# Nanobody variants against a Bacillus group-specific protein

An arginine stood out from a helix of the Bacillus group-specific protein, with acidic side chains to one side and a hydrophobic patch to the other. A nanobody (VHH) was modelled against this site and varied one replacement at a time.

Target sequence: MNTTQNMQKERIKEELIRFCKEGVYTDGFNAEFQEELIKNADKIADILISDECQVDMDNLKDEIEDAIRVYVLLR

Starting nanobody: QLQLVESGGGLVQAGGSLRLSCTASGSMYPAGWFRQGPGKEREFVAVIRPNGTKTYYVDSVKGRFTISRDNAKNTLYLQMNSLKSEDTAVYYCAANDEDLYDLYVYWGKGTRVTVSS

Predicted starting complex, target first:
């Protein structure tokens, strides 16, 4: 993973954790699932980071929601 | 409740091709194909995001399988080329619906693909 992808991955993880703790997800997902998302933030960010697809960093909320759905499909 | 119905499975010679279809009763969000071979656990094959521009494949099928979707028809496809005996499995369609907080995975009943040597 190159330097740009590494920086994007870290920002994605930070935003996911913030969404779980401070944002929309605090009311929508139960606490157990929020903790699962936080524990698996690295895996979820990796769903978005690939050499084949670019992440829309200007629309992270939608990107992260899609990644959560893909994570659920794959777990 | 999202209902998924797969079709297109069958018996094919190694090196051949098949196209699988999955028709959904409503809008799919990320959707994908999974497969379960004899005596094996179900494994991920391919996933496509709602806008159709982002796809994911297990390494063993890259370059041979192509996932696609037609959102107007609520239909998911898997084009399988250069089939190998190890591709023999029951293939399942899976999807989330639009309810973000449900996050329930809906599954079809599967379609059987047998690749003979």
């Amino acid at each position: 993973m190159n330097t740009t992808q590494n920086m994007q991955k870290e920002r994605i993880k930070e935003e996911l954790i913030r969404f779980c703790k401070e944002g929309v997800y605090t009311d929508g997902f139960n606490a157990e699932f929020q903790e699962e998302l936080i524990k698996n933030a690295d895996k979820i960010a990796d769903i978005l980071i690939s050499d084949e697809c670019q992440v829309d960093m200007d629309n992270l909320k939608d990107e992260i929601e899609d990644a959560i759905r893909v994570y659920v499909l794959l777990r | 409740q999202l209902q998924l119905v797969e079709s297109g499975g069958g018996l094919v010679q190694a090196g051949g091709s098949l196209r699988l279809s999955c028709t959904a009763s409503g809008s799919m969000y990320p959707a994908g194909w999974f497969r379960q071979g004899p005596g094996k656990e179900r494994e991920f094959v391919a996933v496509i995001r709602p806008n159709g521009t982002k796809t994911y494949y297990v390494d063993s099928v890259k370059g041979r399988f192509t996932i696609s979707r037609d959102n107007a028809k609520n239909t998911l496809y898997l084009q399988m080329n250069s089939l190998k005996s190890e591709d023999t499995a029951v293939y399942y369609c899976a999807a989330n619906d639009e309810d973000l907080y449900d996050l329930y995975v809906y599954w079809g009943k599967g379609t059987r693909v047998t690749v003979s040597s």

Every structure and outcome here was computed, and none was confirmed by experiment. Residues are numbered sequentially along each chain, without an antibody numbering scheme. Each design was made from and compared with the template, meaning the best design up to that point.

## Design 1: Y29I

The binder's Y29 rested against that arginine, the target's R69. With isoleucine there, predicted binding was about the same, so tyrosine stayed. I29 only grazed R69, suggesting that the ring's contact had contributed little.

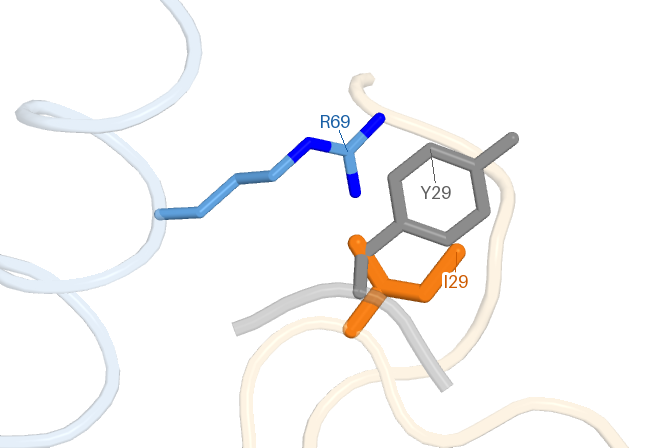
Y29I beside target R69, with the old side chain in gray, the new one in orange and the target's residues in blue. Throughout, dashed lines are the polar contacts of just the one model drawn; the text follows the consensus of the predictions, so the two can differ.

## Design 2: P30Y

Tyrosine replaced P30, which lay against the target's R69, V70 and L73. The model found this design about as likely to bind, and the template stood. Y30 hydrogen-bonded to target D66, but the pose shifted and binder R49 lost its salt bridge to target E63, among other contacts. Gains and losses may have cancelled.

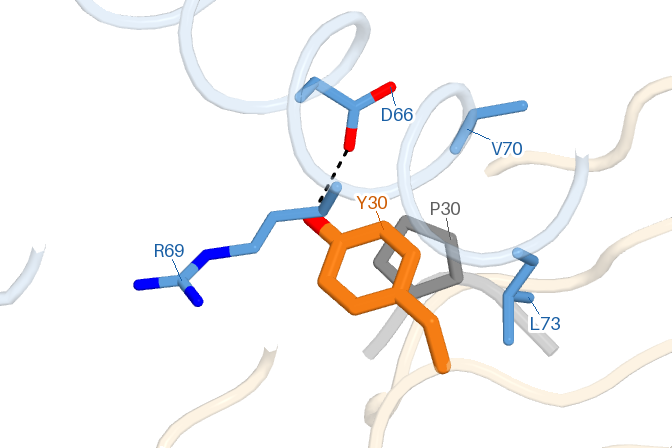
P30Y with target D66, R69, V70 and L73.

## Design 3: N96F

N96, a small polar residue touching target L73, became phenylalanine. This design was predicted to bind better and became the template. The ring reached the target's R69 and V72 as well as L73. Covering that largely nonpolar surface probably outweighed the loss of binder D97's backbone hydrogen bond to R69.

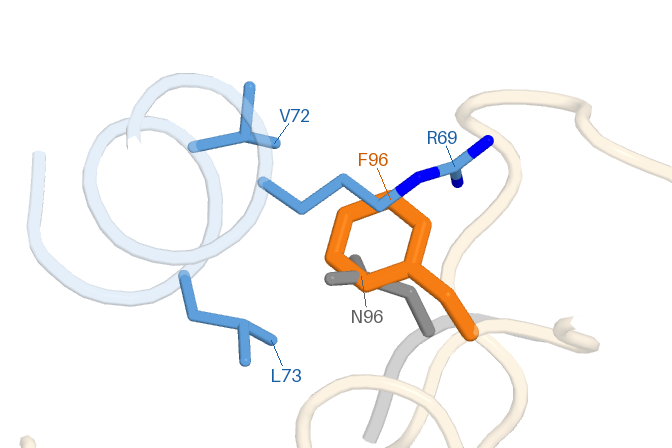
N96F with target R69, V72 and L73.

## Design 4: R49E

The binder's R49 formed salt bridges with the target's E63 and D66. Glutamate in its place was predicted to bind worse and was set aside. The bridges were gone and a negative charge now sat near D66, making repulsion a likely contributor.

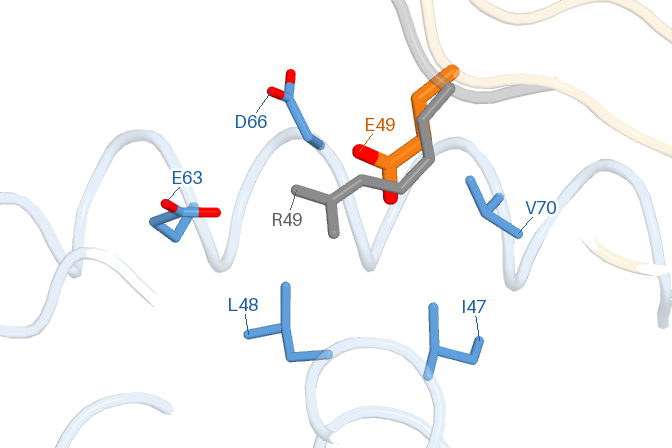
R49E with target E63, D66 and their neighbours.

## Design 5: R49H

Histidine next replaced the same salt-bridging arginine. By the model, binding became less likely, and R49 remained. H49 leaned on the target's I47 and V70, but a shorter, mostly neutral side chain apparently could not substitute for the charge pairing.

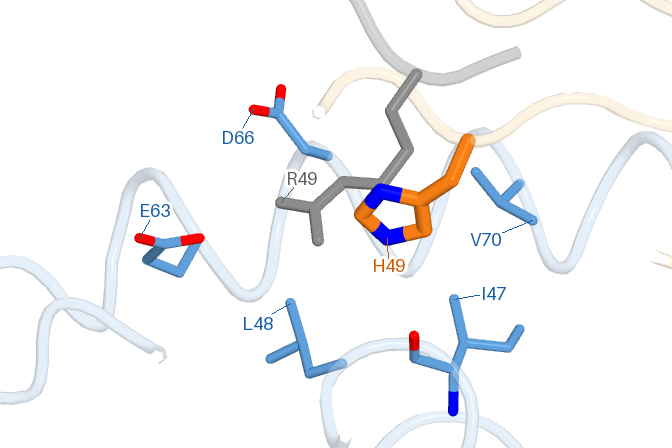
R49H with target I47, E63, D66 and V70.

## Design 6: A31M

A31, in only faint contact with target L73, became methionine. Predicted binding was far worse, so alanine was retained. The model could not place this nanobody with confidence, leaving no contacts to interpret. The longer side chain may simply have lacked room.

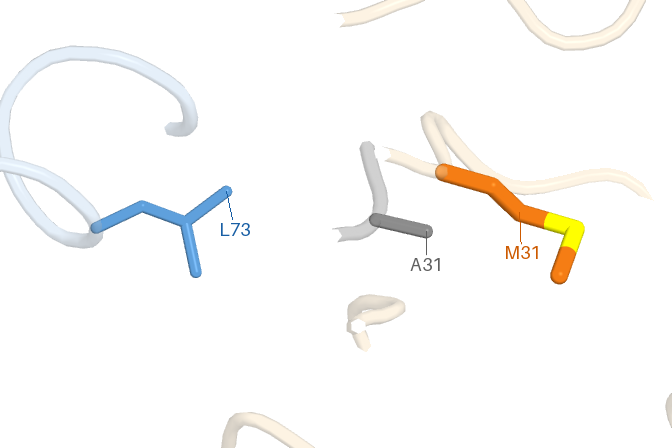
A31M near target L73.

## Design 7: L100P

Proline replaced L100, which had touched the target's Y25, E65 and R69 at the start but had no consistent partner in the current template. The design was more likely to bind, by the model, and P100 was carried forward. It met target E65, while binder D97 regained its backbone hydrogen bond to R69. A better-seated loop is one possible reason.

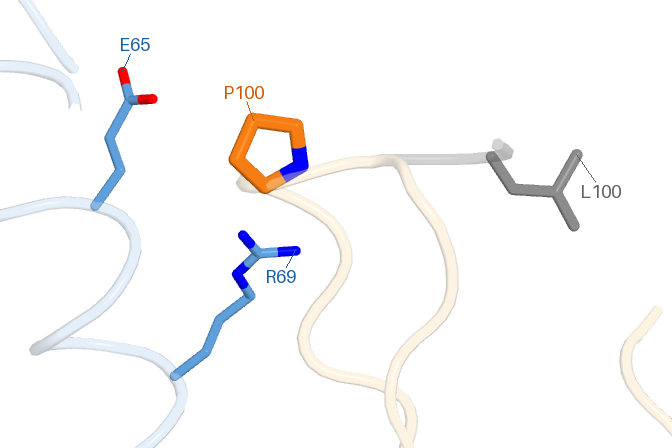
L100P with target E65 and R69, the old binder superimposed on the new pose.

## Design 8: F96Y

Tyrosine added a hydroxyl to F96, the ring covering the target's R69, V72 and L73. The result was predicted to bind worse, and phenylalanine stayed. Y96 kept those contacts and even hydrogen-bonded to the R69 backbone. Perhaps that bond did not repay the cost of stripping water from the hydroxyl.

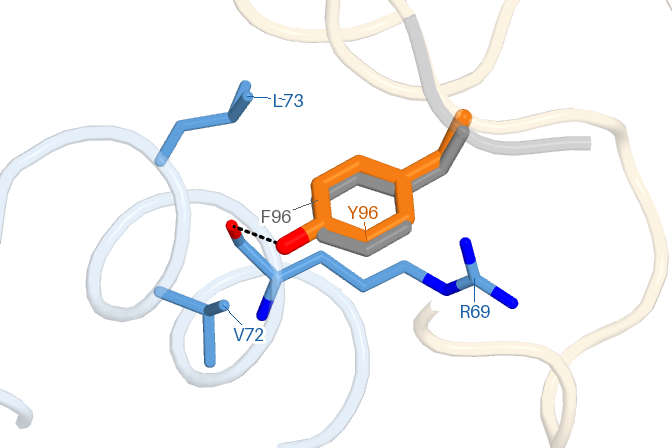
F96Y with target R69, V72 and L73.

## Design 9: Y29G

Glycine removed the side chain of Y29, which still lay against target R69. Predicted binding improved, making this the template. G29 hardly reached R69, so the contacts did not explain the gain. Since isoleucine had made no difference, glycine's tiny size or backbone freedom may have mattered.

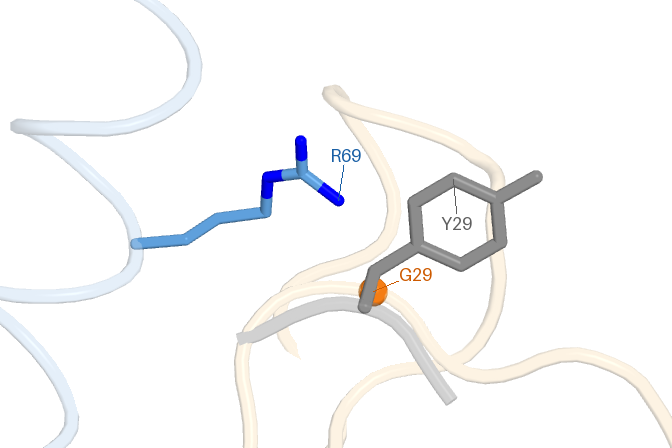
Y29G beside target R69.

## Design 10: G29D

That glycine, just brushing target R69, then became aspartate. The model rated the design far less likely to bind, and G29 was kept. D29 made a salt bridge and a backbone hydrogen bond with R69, but also approached the target's negative D66, and contacts elsewhere with target K61, E65 and D66 disappeared. Repulsion plausibly unsettled the interface.

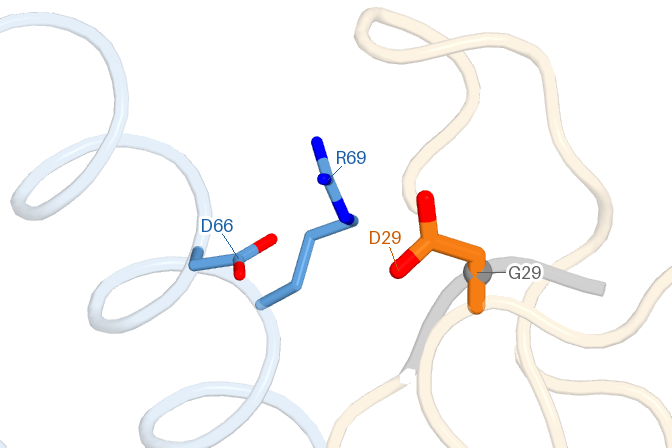
G29D with target D66 and R69.

## Design 11: P30I

Isoleucine took the place of P30, which sat against the target's R69 and V70. It was predicted to bind worse and was dropped. I30 kept both contacts and added D66, but binder P50 lost touch with D66 and binder Y101 lost its hydrogen bond to target K61. Bulk alone seemed an unlikely cause, as an earlier template had tolerated tyrosine. Isoleucine's branching near the backbone may have suited the loop poorly.

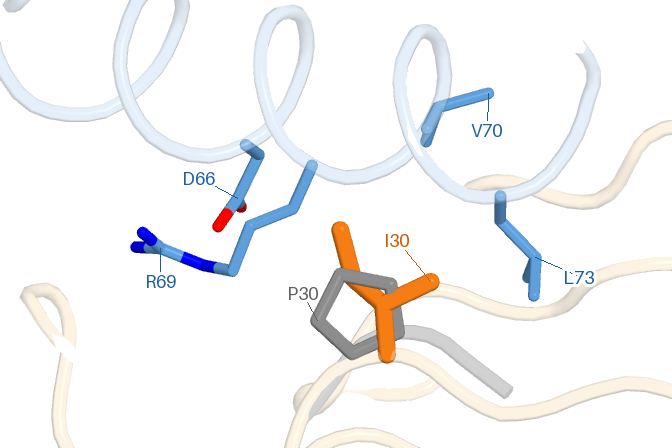
P30I with target D66, R69, V70 and L73.

## Design 12: T53Y

The binder's T53 only skimmed the target's C53. Tyrosine there left predicted binding essentially unchanged, and the template stood. The larger ring made equally faint contact, suggesting it found little extra surface to cover.

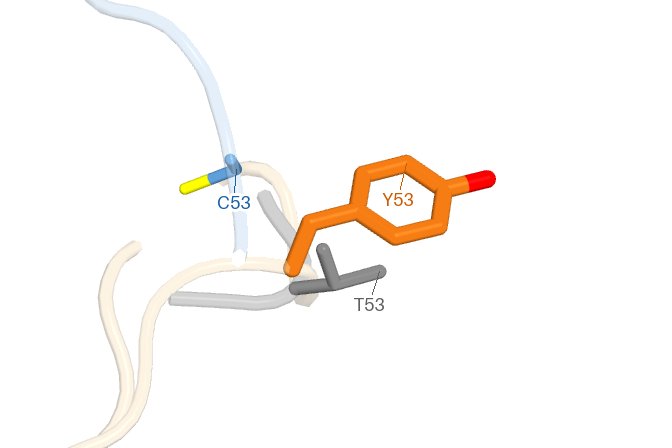
T53Y near target C53.

## Design 13: Y56K

Y56, which hydrogen-bonded to the backbone of target I47 and lay against I47 and V70, became lysine. The design was about as likely to bind, by the model, and was not adopted. K56 touched target L74 instead, and binder R49 lost its bridge to D66. The contacts did not explain why these losses cost so little.

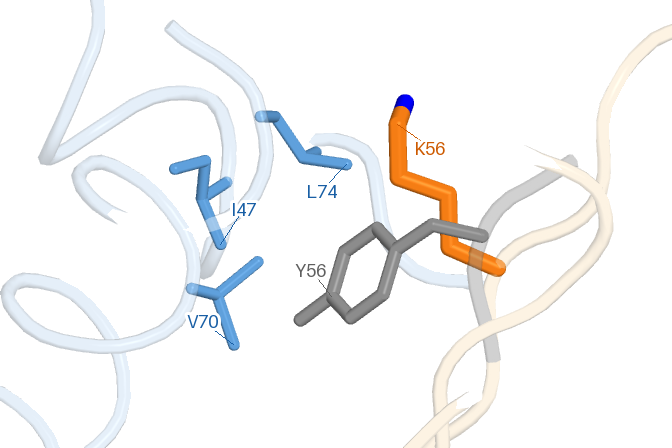
Y56K with target I47, V70 and L74.

## Design 14: Y101F

Y101 nestled against the target's Y25, G28, F29 and E65 and hydrogen-bonded to K61 and E65. Phenylalanine was predicted to bind about equally well, so tyrosine remained. F101 gave up the hydrogen bonds but held on to Y25, G28 and F29, which suggested that the ring mattered more than the hydroxyl.

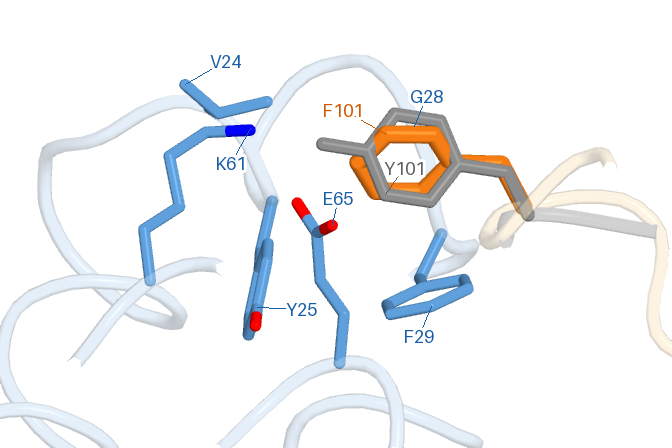
Y101F with target Y25, G28, F29, K61 and E65.

## Design 15: T53V

Valine, similar in shape but nonpolar, replaced T53 at its glancing contact with target C53. The model saw no real change in binding, and threonine stayed. V53 fitted more closely against C53, apparently too small a gain to matter.

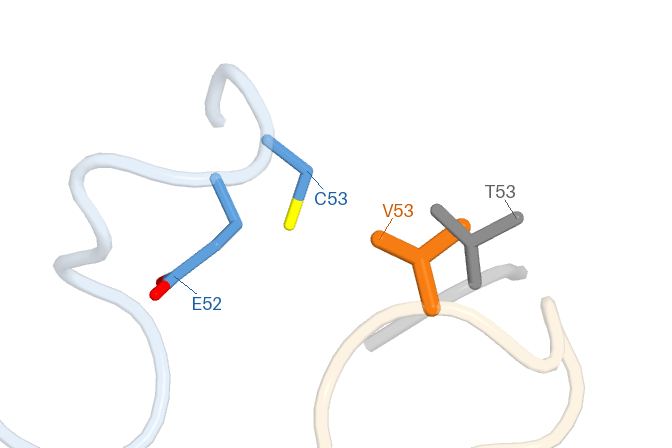
T53V with target E52 and C53.

## Design 16: P100D

P100, resting on target E65, became aspartate. Predicted binding held level, and the template kept proline. D100 scarcely touched target R69, while binder D102 gained a backbone hydrogen bond to it. The E65 contact thus looked dispensable. Proline and aspartate are both common in turns and may have suited this loop better than leucine.

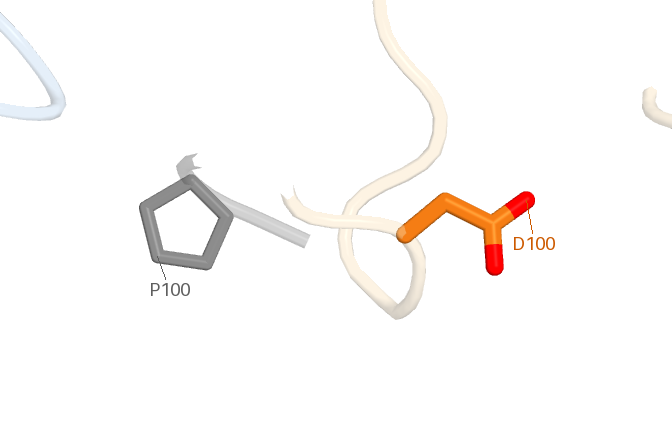
P100D with the old binder superimposed on the new pose and no target residue near enough to draw.

## Design 17: L103Y

Tyrosine replaced L103, which contacted the target's F29 and F33. By the model, binding was neither more nor less likely, so leucine was retained. Y103 also reached target I68 and R69, but binder Y101 slipped off Y25 and G28. The neighbouring rings may have competed for space.

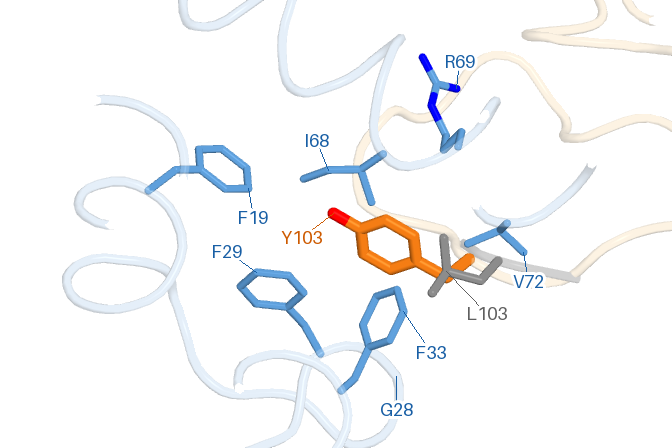
L103Y with target F29, F33, I68, R69 and nearby residues.

## Design 18: P50S

P50, which lay against target D66, became serine. This design was predicted to bind better and took over as the template. S50 hydrogen-bonded to D66 through both backbone and side chain, and binder K54 gained a bond to the backbone of target D46. Serine probably suited the carboxylate because it offers an amide hydrogen and a hydroxyl, both absent from proline.

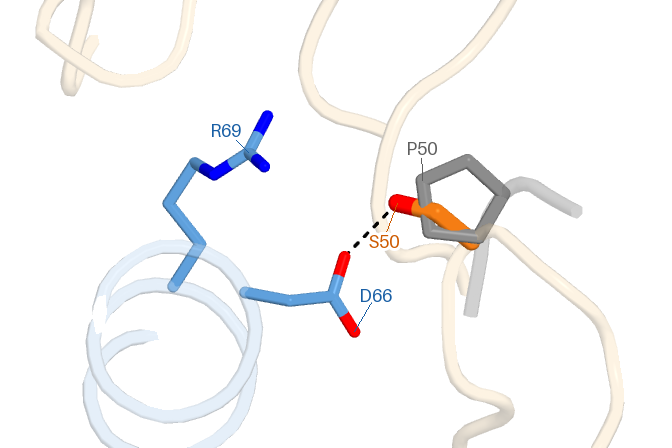
P50S with target D66 and R69.

## Design 19: R49H

Histidine again replaced R49, which still bridged to the target's E63 and D66. Predicted binding worsened, and arginine stayed. H49 hydrogen-bonded to D66 and touched V70, but the salt bridges vanished, as did binder K54's hydrogen bonds to the target backbone. Loss of the long, positive side chain could account for every result at this position.

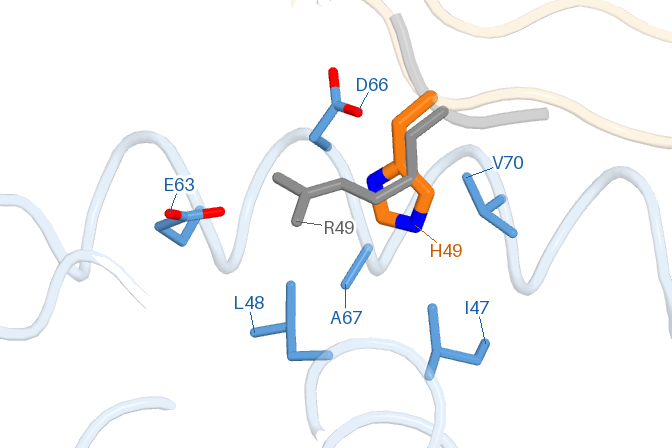
R49H with target E63, D66, A67 and V70.

## The final design: Y29G/P50S/N96F/L100P

Design 18 was the best overall. It had a confidently modelled interface and was predicted to bind far better than the starting nanobody.

Final sequence: QLQLVESGGGLVQAGGSLRLSCTASGSMGPAGWFRQGPGKEREFVAVIRSNGTKTYYVDSVKGRFTISRDNAKNTLYLQMNSLKSEDTAVYYCAAFDEDPYDLYVYWGKGTRVTVSS

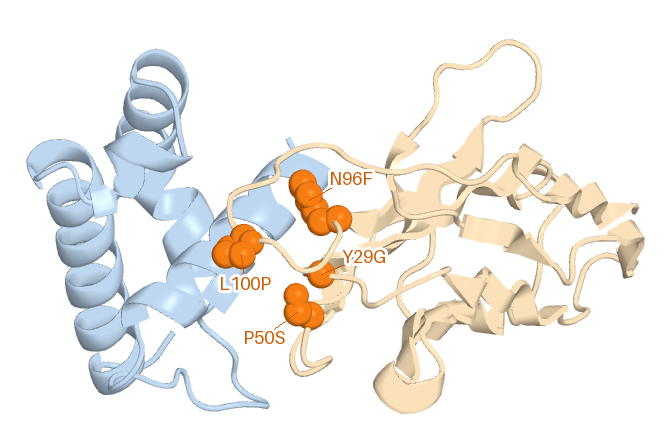
The final complex, with the target in pale blue, the binder in pale orange and side chains that differ from the start as orange spheres.

## What this target wants from a binder

At the target's acidic E63 and D66, the predictions favored positive charge and hydrogen-bond donors, supplied by binder R49 and S50. Over the target's R69, V72 and L73, they favored a nonpolar ring, F96. In the surrounding binder loops they preferred glycine at 29, alanine at 31 and proline or aspartate at 100, with proline a sound choice at 30.

Near target F29, either tyrosine or phenylalanine served at binder position 101, and leucine or tyrosine at 103. Positions 53 and 56 tolerated the replacements tried.

The predictions disfavored acidic residues near target D66, at binder position 29 or 49, along with histidine at 49, methionine at 31, isoleucine at 30 and a hydroxyl on the ring at 96. A new bond to the prominent R69 was not enough to improve predicted binding, probably because the side chain also had to suit that arginine's neighbours.